# A nanobody against a bacterial transcriptional repressor

Target, a bacterial transcriptional repressor: MNRTHEAQWILDILTDRGQKITTPRQAMAQIIATRTGVFSPNEIIEDATGMDRVTVYRILDLFELLDIIHPVLTHHGEKHYEVHGTAHHHHIVCTGCEKTSCIDCTEKRKKAKGFTQLHHSVVFTGLCEHCSRI

Starting nanobody, numbered sequentially along its chain: QVQLVESGGGLVQAGGSLRLSCAASGYAKYLRVFGWFRQAPGKEREGVAAMDVRTDSTLYADSVKGRFTISRDKGKNTVYLQMDSLKPEDTATYYCAARYTSLSSAPYTHWGQGTQVTVSS

Predicted starting complex, target first:
């Protein structure tokens, strides 16, 4: 398959919403599109090259506004995100070491009368096997 | 817009050397990983070398380790492939490629047009 289009859906959203495809936004689109789980701004900053923290946060805010990503939890004042997609997972976070895992979603609701862009997010918290054996 | 242009290919005798260059034009400062790929006629394209420009980490295909060296010019958006001890089986079209993330599962989003390397015996 042609993998050069992995981030194209993000770029299409930017264009459809009247946003310019700047090189920082193009870089962030690829960085974000390759994520399959929960991520933080710091993880994105560590992957980004030549882009300062302010620019990364501004693009994350834009991507959140455009429903490309959405927050799933806040920990120590830092939002954690996942990519908006058709595959849907719930998350579990260890309260001891902050390890995360995915749990399959069993929620079947896809519509609500009078609403569009329906989204839900479920995060479980608990202790992983390692942290529970203290 | 980012464009990648290879140069430095040519005809060389076995045991010789060539240095390929890849010049990136446009806003290249956000590119994270550069790679060299090659494709011989009738064969699939294969990775040869890659460099993460933030960490300077490099990777090489086993078939070229010890003979090829990837490097870059920090003051210019140029990546090089020094090819020493060339063999006839190194004959291929060589492509420069780049991507924005260090994640190895991510595809390369920018590709050059390729430069031909022919190694005669």

Every structure and outcome here came from a prediction model, and none was measured in the laboratory.

## 1. P107S

The swap P107S, in the binder's CDR3 loop, ranked worse than the starting design. Serine frees the backbone from proline's ring and adds a hydroxyl. The model could not place either version reliably on the target, so no contact explained the difference, and the starting design remained the current lead.

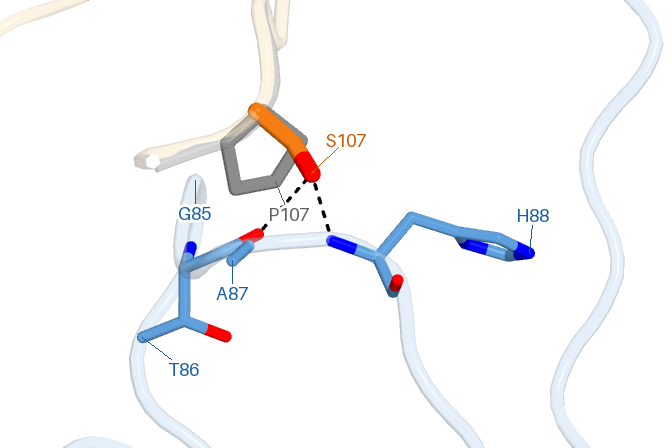
P107S near the target's Gly85, Thr86, Ala87 and His88, with the old binder laid onto the new pose, the old side chain in gray, the new one in orange and target residues in blue. The close-ups each come from a single predicted structure, whose polar contacts are dashed; a bond that most other predictions lack is treated as absent in the text.

## 2. P107T

With P107T, the variant scored below the starting design and was dropped. Threonine resembles serine but branches close to the backbone. The pose was again uncertain before and after the swap, leaving no dependable interface to interpret.

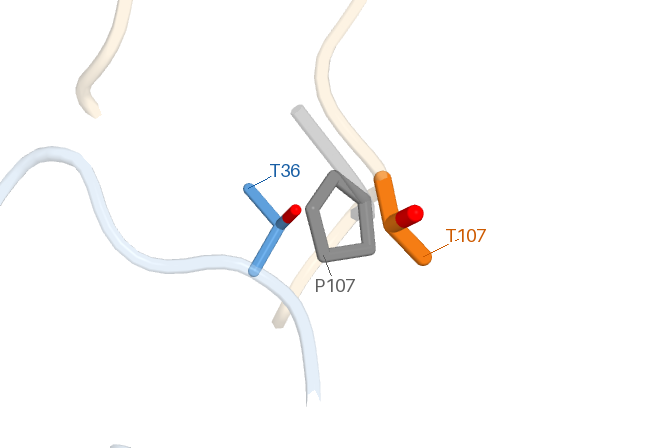
P107T near the target's Thr36, with the old binder laid onto the new pose.

## 3. Y108R

Y108R, one position further along CDR3, brought a predicted loss. It exchanged an aromatic ring for a long, positively charged side chain. Neither version had a trustworthy pose, so the loss could not be traced to a contact, and Tyr108 stayed.

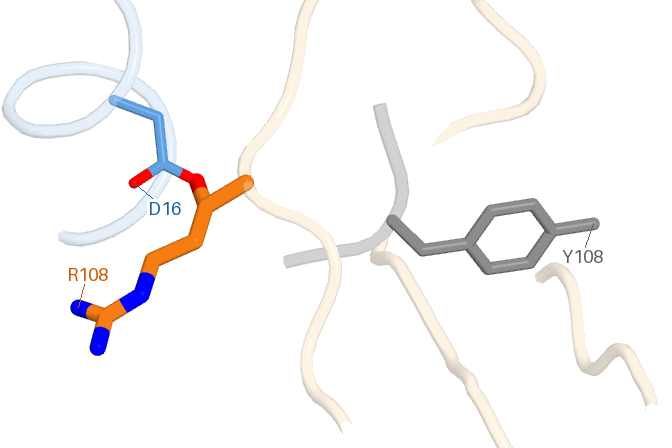
Y108R near the target's Asp16, with the old binder laid onto the new pose.

## 4. Y27E

Y27E, in CDR1, made the nanobody far more likely to bind, by the model. With tyrosine there had been no reliable pose. Now the binder's Glu27 lay against Thr23, in a target helix, and formed a hydrogen bond with it.

A carboxylate is a good acceptor for donors such as a threonine hydroxyl, and this pairing may have helped settle the binder in one orientation. The variant became the current lead.

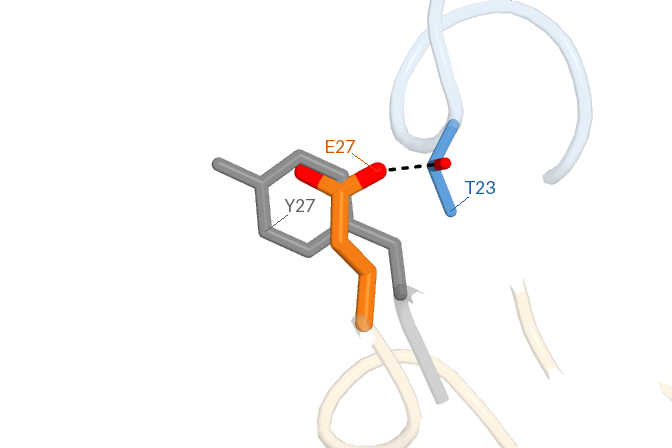
Y27E with the target's Thr23.

## 5. A106H

The CDR3 swap A106H ranked far worse than the current lead. The binder's Ala106 had only grazed the target's Gln30 and Thr34, and with histidine in its place the model no longer found a dependable pose.

Light contact need not mean spare room. An imidazole ring is much larger than a methyl group and may not have fitted between the loop and the target helix. Alanine was kept.

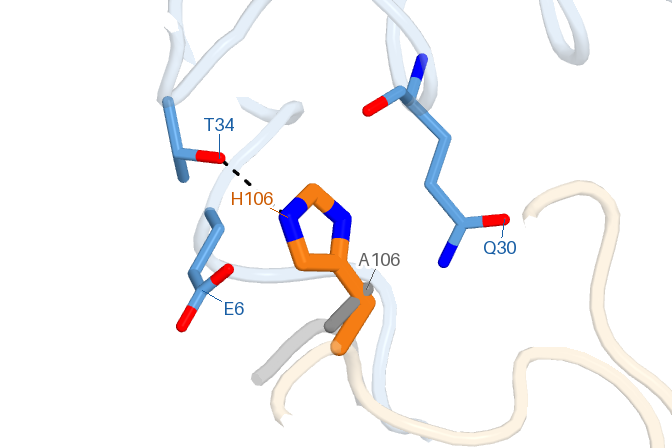
A106H with the target's Glu6, Gln30 and Thr34.

## 6. S102K

A predicted gain came with S102K, also in CDR3. The binder's Ser102 had hydrogen-bonded to the target's Asp47 through both its backbone and its side chain. Lys102 kept the backbone bond and replaced the side-chain bond with packing against the aspartate.

Lysine's long chain offers more surface, and its positive charge plausibly suited a helix end bearing the target's Glu46 and Asp47, although no salt bridge was modelled. The variant took over as the current lead.

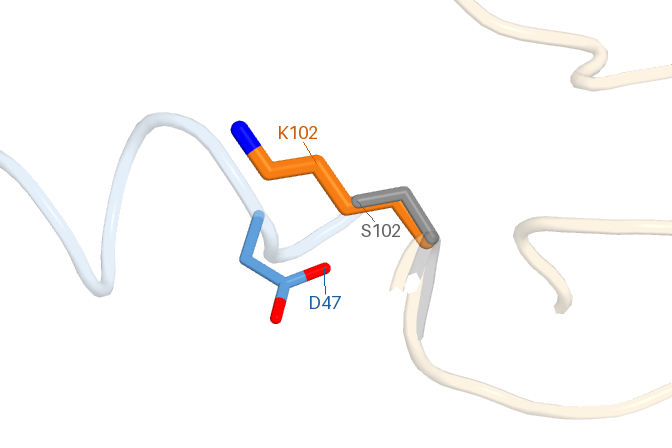
S102K with the target's Asp47.

## 7. L103S + P107Q

The CDR3 pair L103S + P107Q scored above the current lead. The binder's Ser103 rested against the target's Thr34, as leucine had. Gln107 preserved proline's backbone hydrogen bond to the target's Gln30 but gave up its packing on His5.

The contacts did not explain the gain. A more polar or more flexible loop might have suited this surface, but neither swap was tested alone, so neither could take the credit. Both were carried forward.

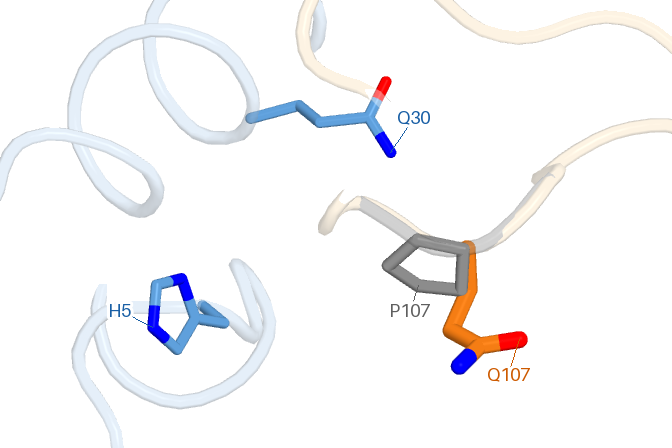
P107Q with the target's His5 and Gln30.

## 8. E27Y

E27Y restored the original CDR1 residue and left the binder less likely to bind, by the model. Tyr27 still lay against the target's Thr23, but the hydrogen bond made by glutamate was gone.

Together with variant 4, this suggested that the polar pairing added something beyond packing. Tyrosine now had a definable contact, unlike at the start, perhaps because the revised CDR3 helped hold the pose. The current lead kept Glu27.

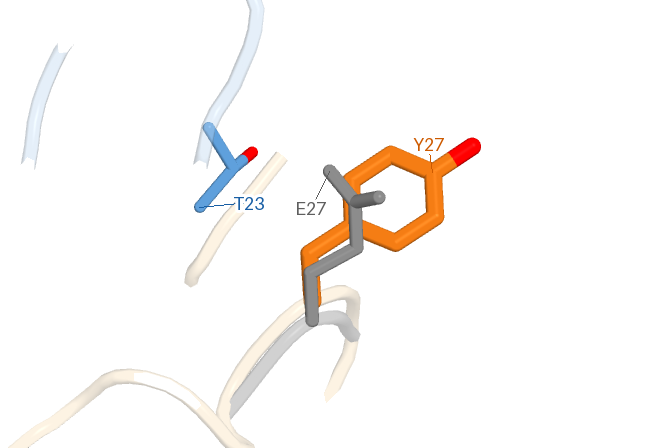
E27Y with the target's Thr23.

## 9. K29Q

K29Q, in CDR1, ranked about level with the current lead. The binder's Lys29 had just brushed Thr49 and Gly50 in a target loop, and glutamine did the same. Removing the charge made little difference, probably because this side chain sat at the rim of the interface. Lys29 was retained.

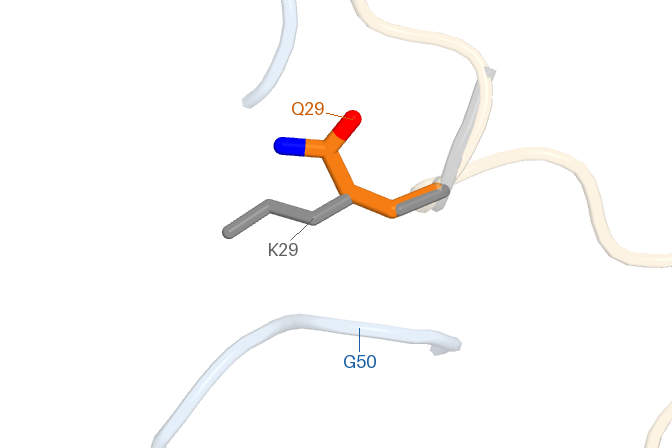
K29Q with the target's Gly50.

## 10. Y100F

The prediction was essentially unchanged by Y100F in CDR3. The binder's Tyr100 packed along a target helix, against Thr23, Gln26, Ala27 and Gln30, while its backbone hydrogen-bonded to Gln30. Phenylalanine reproduced all of this.

The ring and backbone therefore seemed to do the work, with little help from the hydroxyl. The current lead kept its tyrosine.

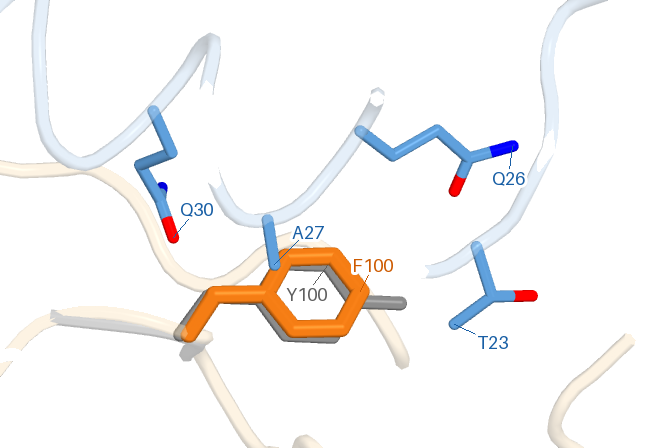
Y100F with the target's Thr23, Gln26, Ala27 and Gln30.

## 11. A106N

A106N produced a large predicted loss. The binder's Ala106 had been nestled against the target's Gln30. Asparagine instead packed on the target's Glu6 and hydrogen-bonded to Glu6 and Thr34, while the binder's Ser103 lost its own contact with Thr34.

New hydrogen bonds did not make a better design here. As with histidine in variant 5, a larger, polar side chain may have disturbed the way CDR3 lay on the helix. Ala106 stayed.

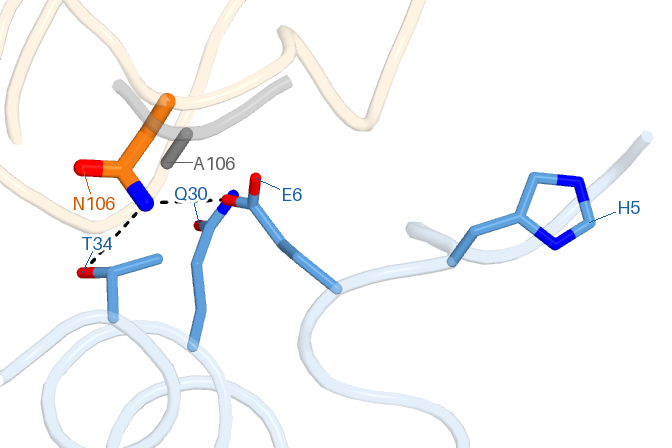
A106N with the target's His5, Glu6, Gln30 and Thr34.

## 12. R32Q

The variant carrying R32Q, in CDR1, scored far below the current lead and was discarded. The binder's Arg32 had hydrogen-bonded to the backbone of the target's Glu46 and Asp47, whereas the shorter, neutral glutamine bonded to Thr49.

The change spread across the interface. The binder's Arg54, in CDR2, lost its bonds to the backbone of the target's Ile45 and Ala48, and the binder's Thr101 lost its bond to Asp47. A new backbone hydrogen bond from the binder's Gln1 to the target's Thr23 did not compensate.

The carboxyl end of a helix exposes backbone carbonyls, which suit arginine's positive charge and hydrogen-bond donors. Arg32 probably anchored the binder there and kept its neighbors in position.

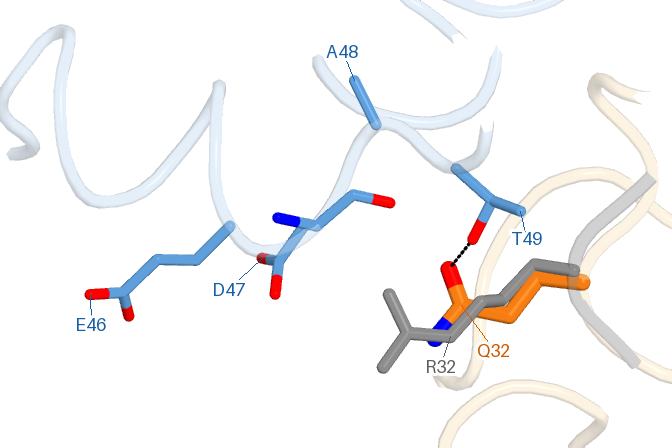
R32Q with the target's Glu46, Asp47, Ala48 and Thr49.

## 13. T101L + K102P

With T101L + K102P in CDR3, the design became far less likely to bind, by the model. The binder's Thr101 had packed on the target's Gln30 and Ile31 and hydrogen-bonded to Asp47. Lys102 had leaned on the same aspartate and bonded to it through the backbone. After the swaps, no reliable pose remained.

Leucine lacks threonine's hydroxyl, and proline has no backbone NH and restricts the loop's shape. Either could have undone the pairing with Asp47, and this variant could not separate them. Neither was adopted.

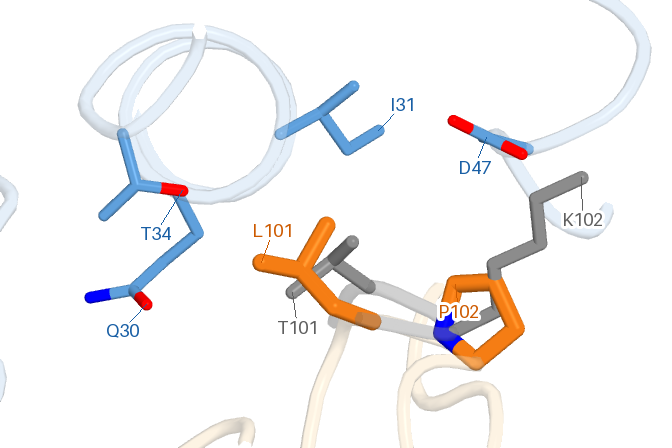
T101L + K102P with the target's Gln30, Ile31, Thr34 and Asp47.

## 14. L31Y

L31Y, in CDR1, ranked far worse and was set aside. The binder's Leu31 had made only glancing contact with the target's Thr49, yet with tyrosine the model could no longer place the nanobody with confidence.

So slight a contact did not account for the loss. One possibility is that leucine supported the shape of CDR1, between the binder's Tyr30 and Arg32, and the larger ring distorted it.

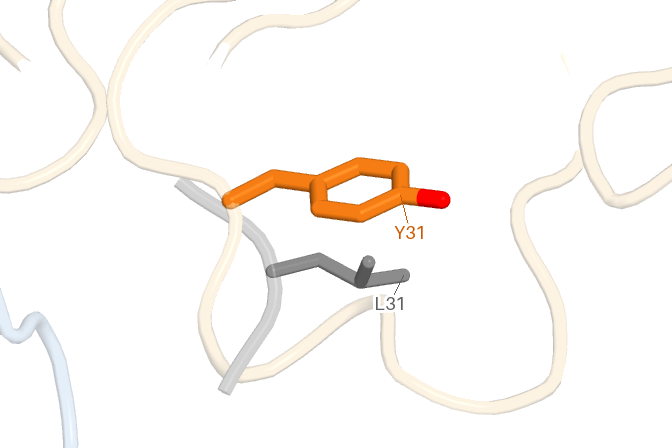
L31Y, with no target residue close enough to be drawn.

## 15. K29Q + Y100F

Combining K29Q + Y100F gave neither a clear predicted gain nor a loss. The binder's Gln29 skimmed the target's Thr49 and Gly50 as lysine had. Phe100 kept tyrosine's packing on the target's Thr23, Gln26, Ala27 and Gln30, along with the backbone bond to Gln30. Swaps that were neutral separately stayed neutral together, and the current lead stood.

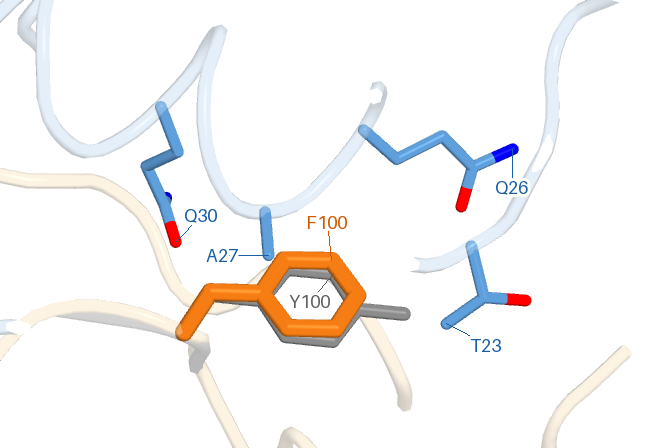
Y100F with the target's Thr23, Gln26, Ala27 and Gln30.

## The final design and what the target wants

The best design was variant 7, which carried Y27E + S102K + L103S + P107Q. It ranked far better than the start and had a confidently predicted interface.

Final sequence: QVQLVESGGGLVQAGGSLRLSCAASGEAKYLRVFGWFRQAPGKEREGVAAMDVRTDSTLYADSVKGRFTISRDKGKNTVYLQMDSLKPEDTATYYCAARYTKSSSAQYTHWGQGTQVTVSS

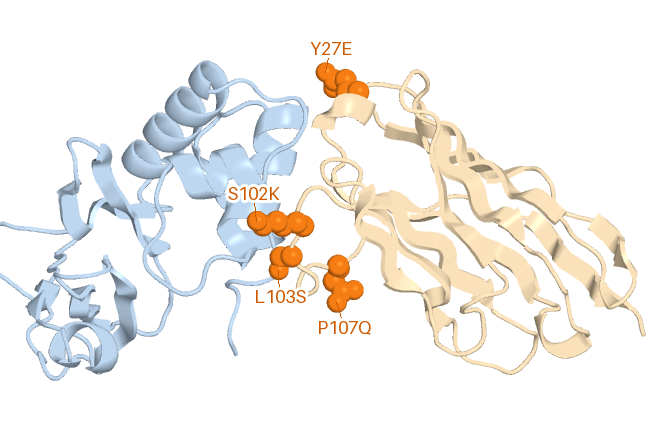
The whole final complex, with the target in pale blue, the binder in pale orange and the side chains that differ from the start as orange spheres.

The predictions favored a binder that engaged two neighboring patches. The first was the target helix from Thr23 to Thr34. Here they preferred glutamate at binder position 27, hydrogen-bonded to Thr23, an aromatic ring at 100, whether tyrosine or phenylalanine, and a small alanine at 106. The binder's Ser103 packed on Thr34 and the backbone of Gln107 bonded to Gln30, though these residues were supported only as a pair.

The second patch was the acidic helix end and following loop, from the target's Ile45 to Met51. The model favored positive charge and hydrogen-bond donors here: the binder's Arg32 against the exposed backbone, and Thr101 and Lys102 at Asp47. The binder's Arg54 also bonded to that backbone, and Tyr30 spanned the patches by packing on the target's Thr23, Pro24, Gly50 and Met51. Neither was swapped, so their importance was inferred from contacts alone.

Binder position 29 accepted lysine or glutamine. The predictions argued against histidine or asparagine at 106, tyrosine at 27 or 31, glutamine at 32, and leucine with proline at 101 and 102. Above all, they favored preserving the hydrogen bonds around the target's Asp47 and keeping bulk out of binder positions 31 and 106, however light their contacts looked.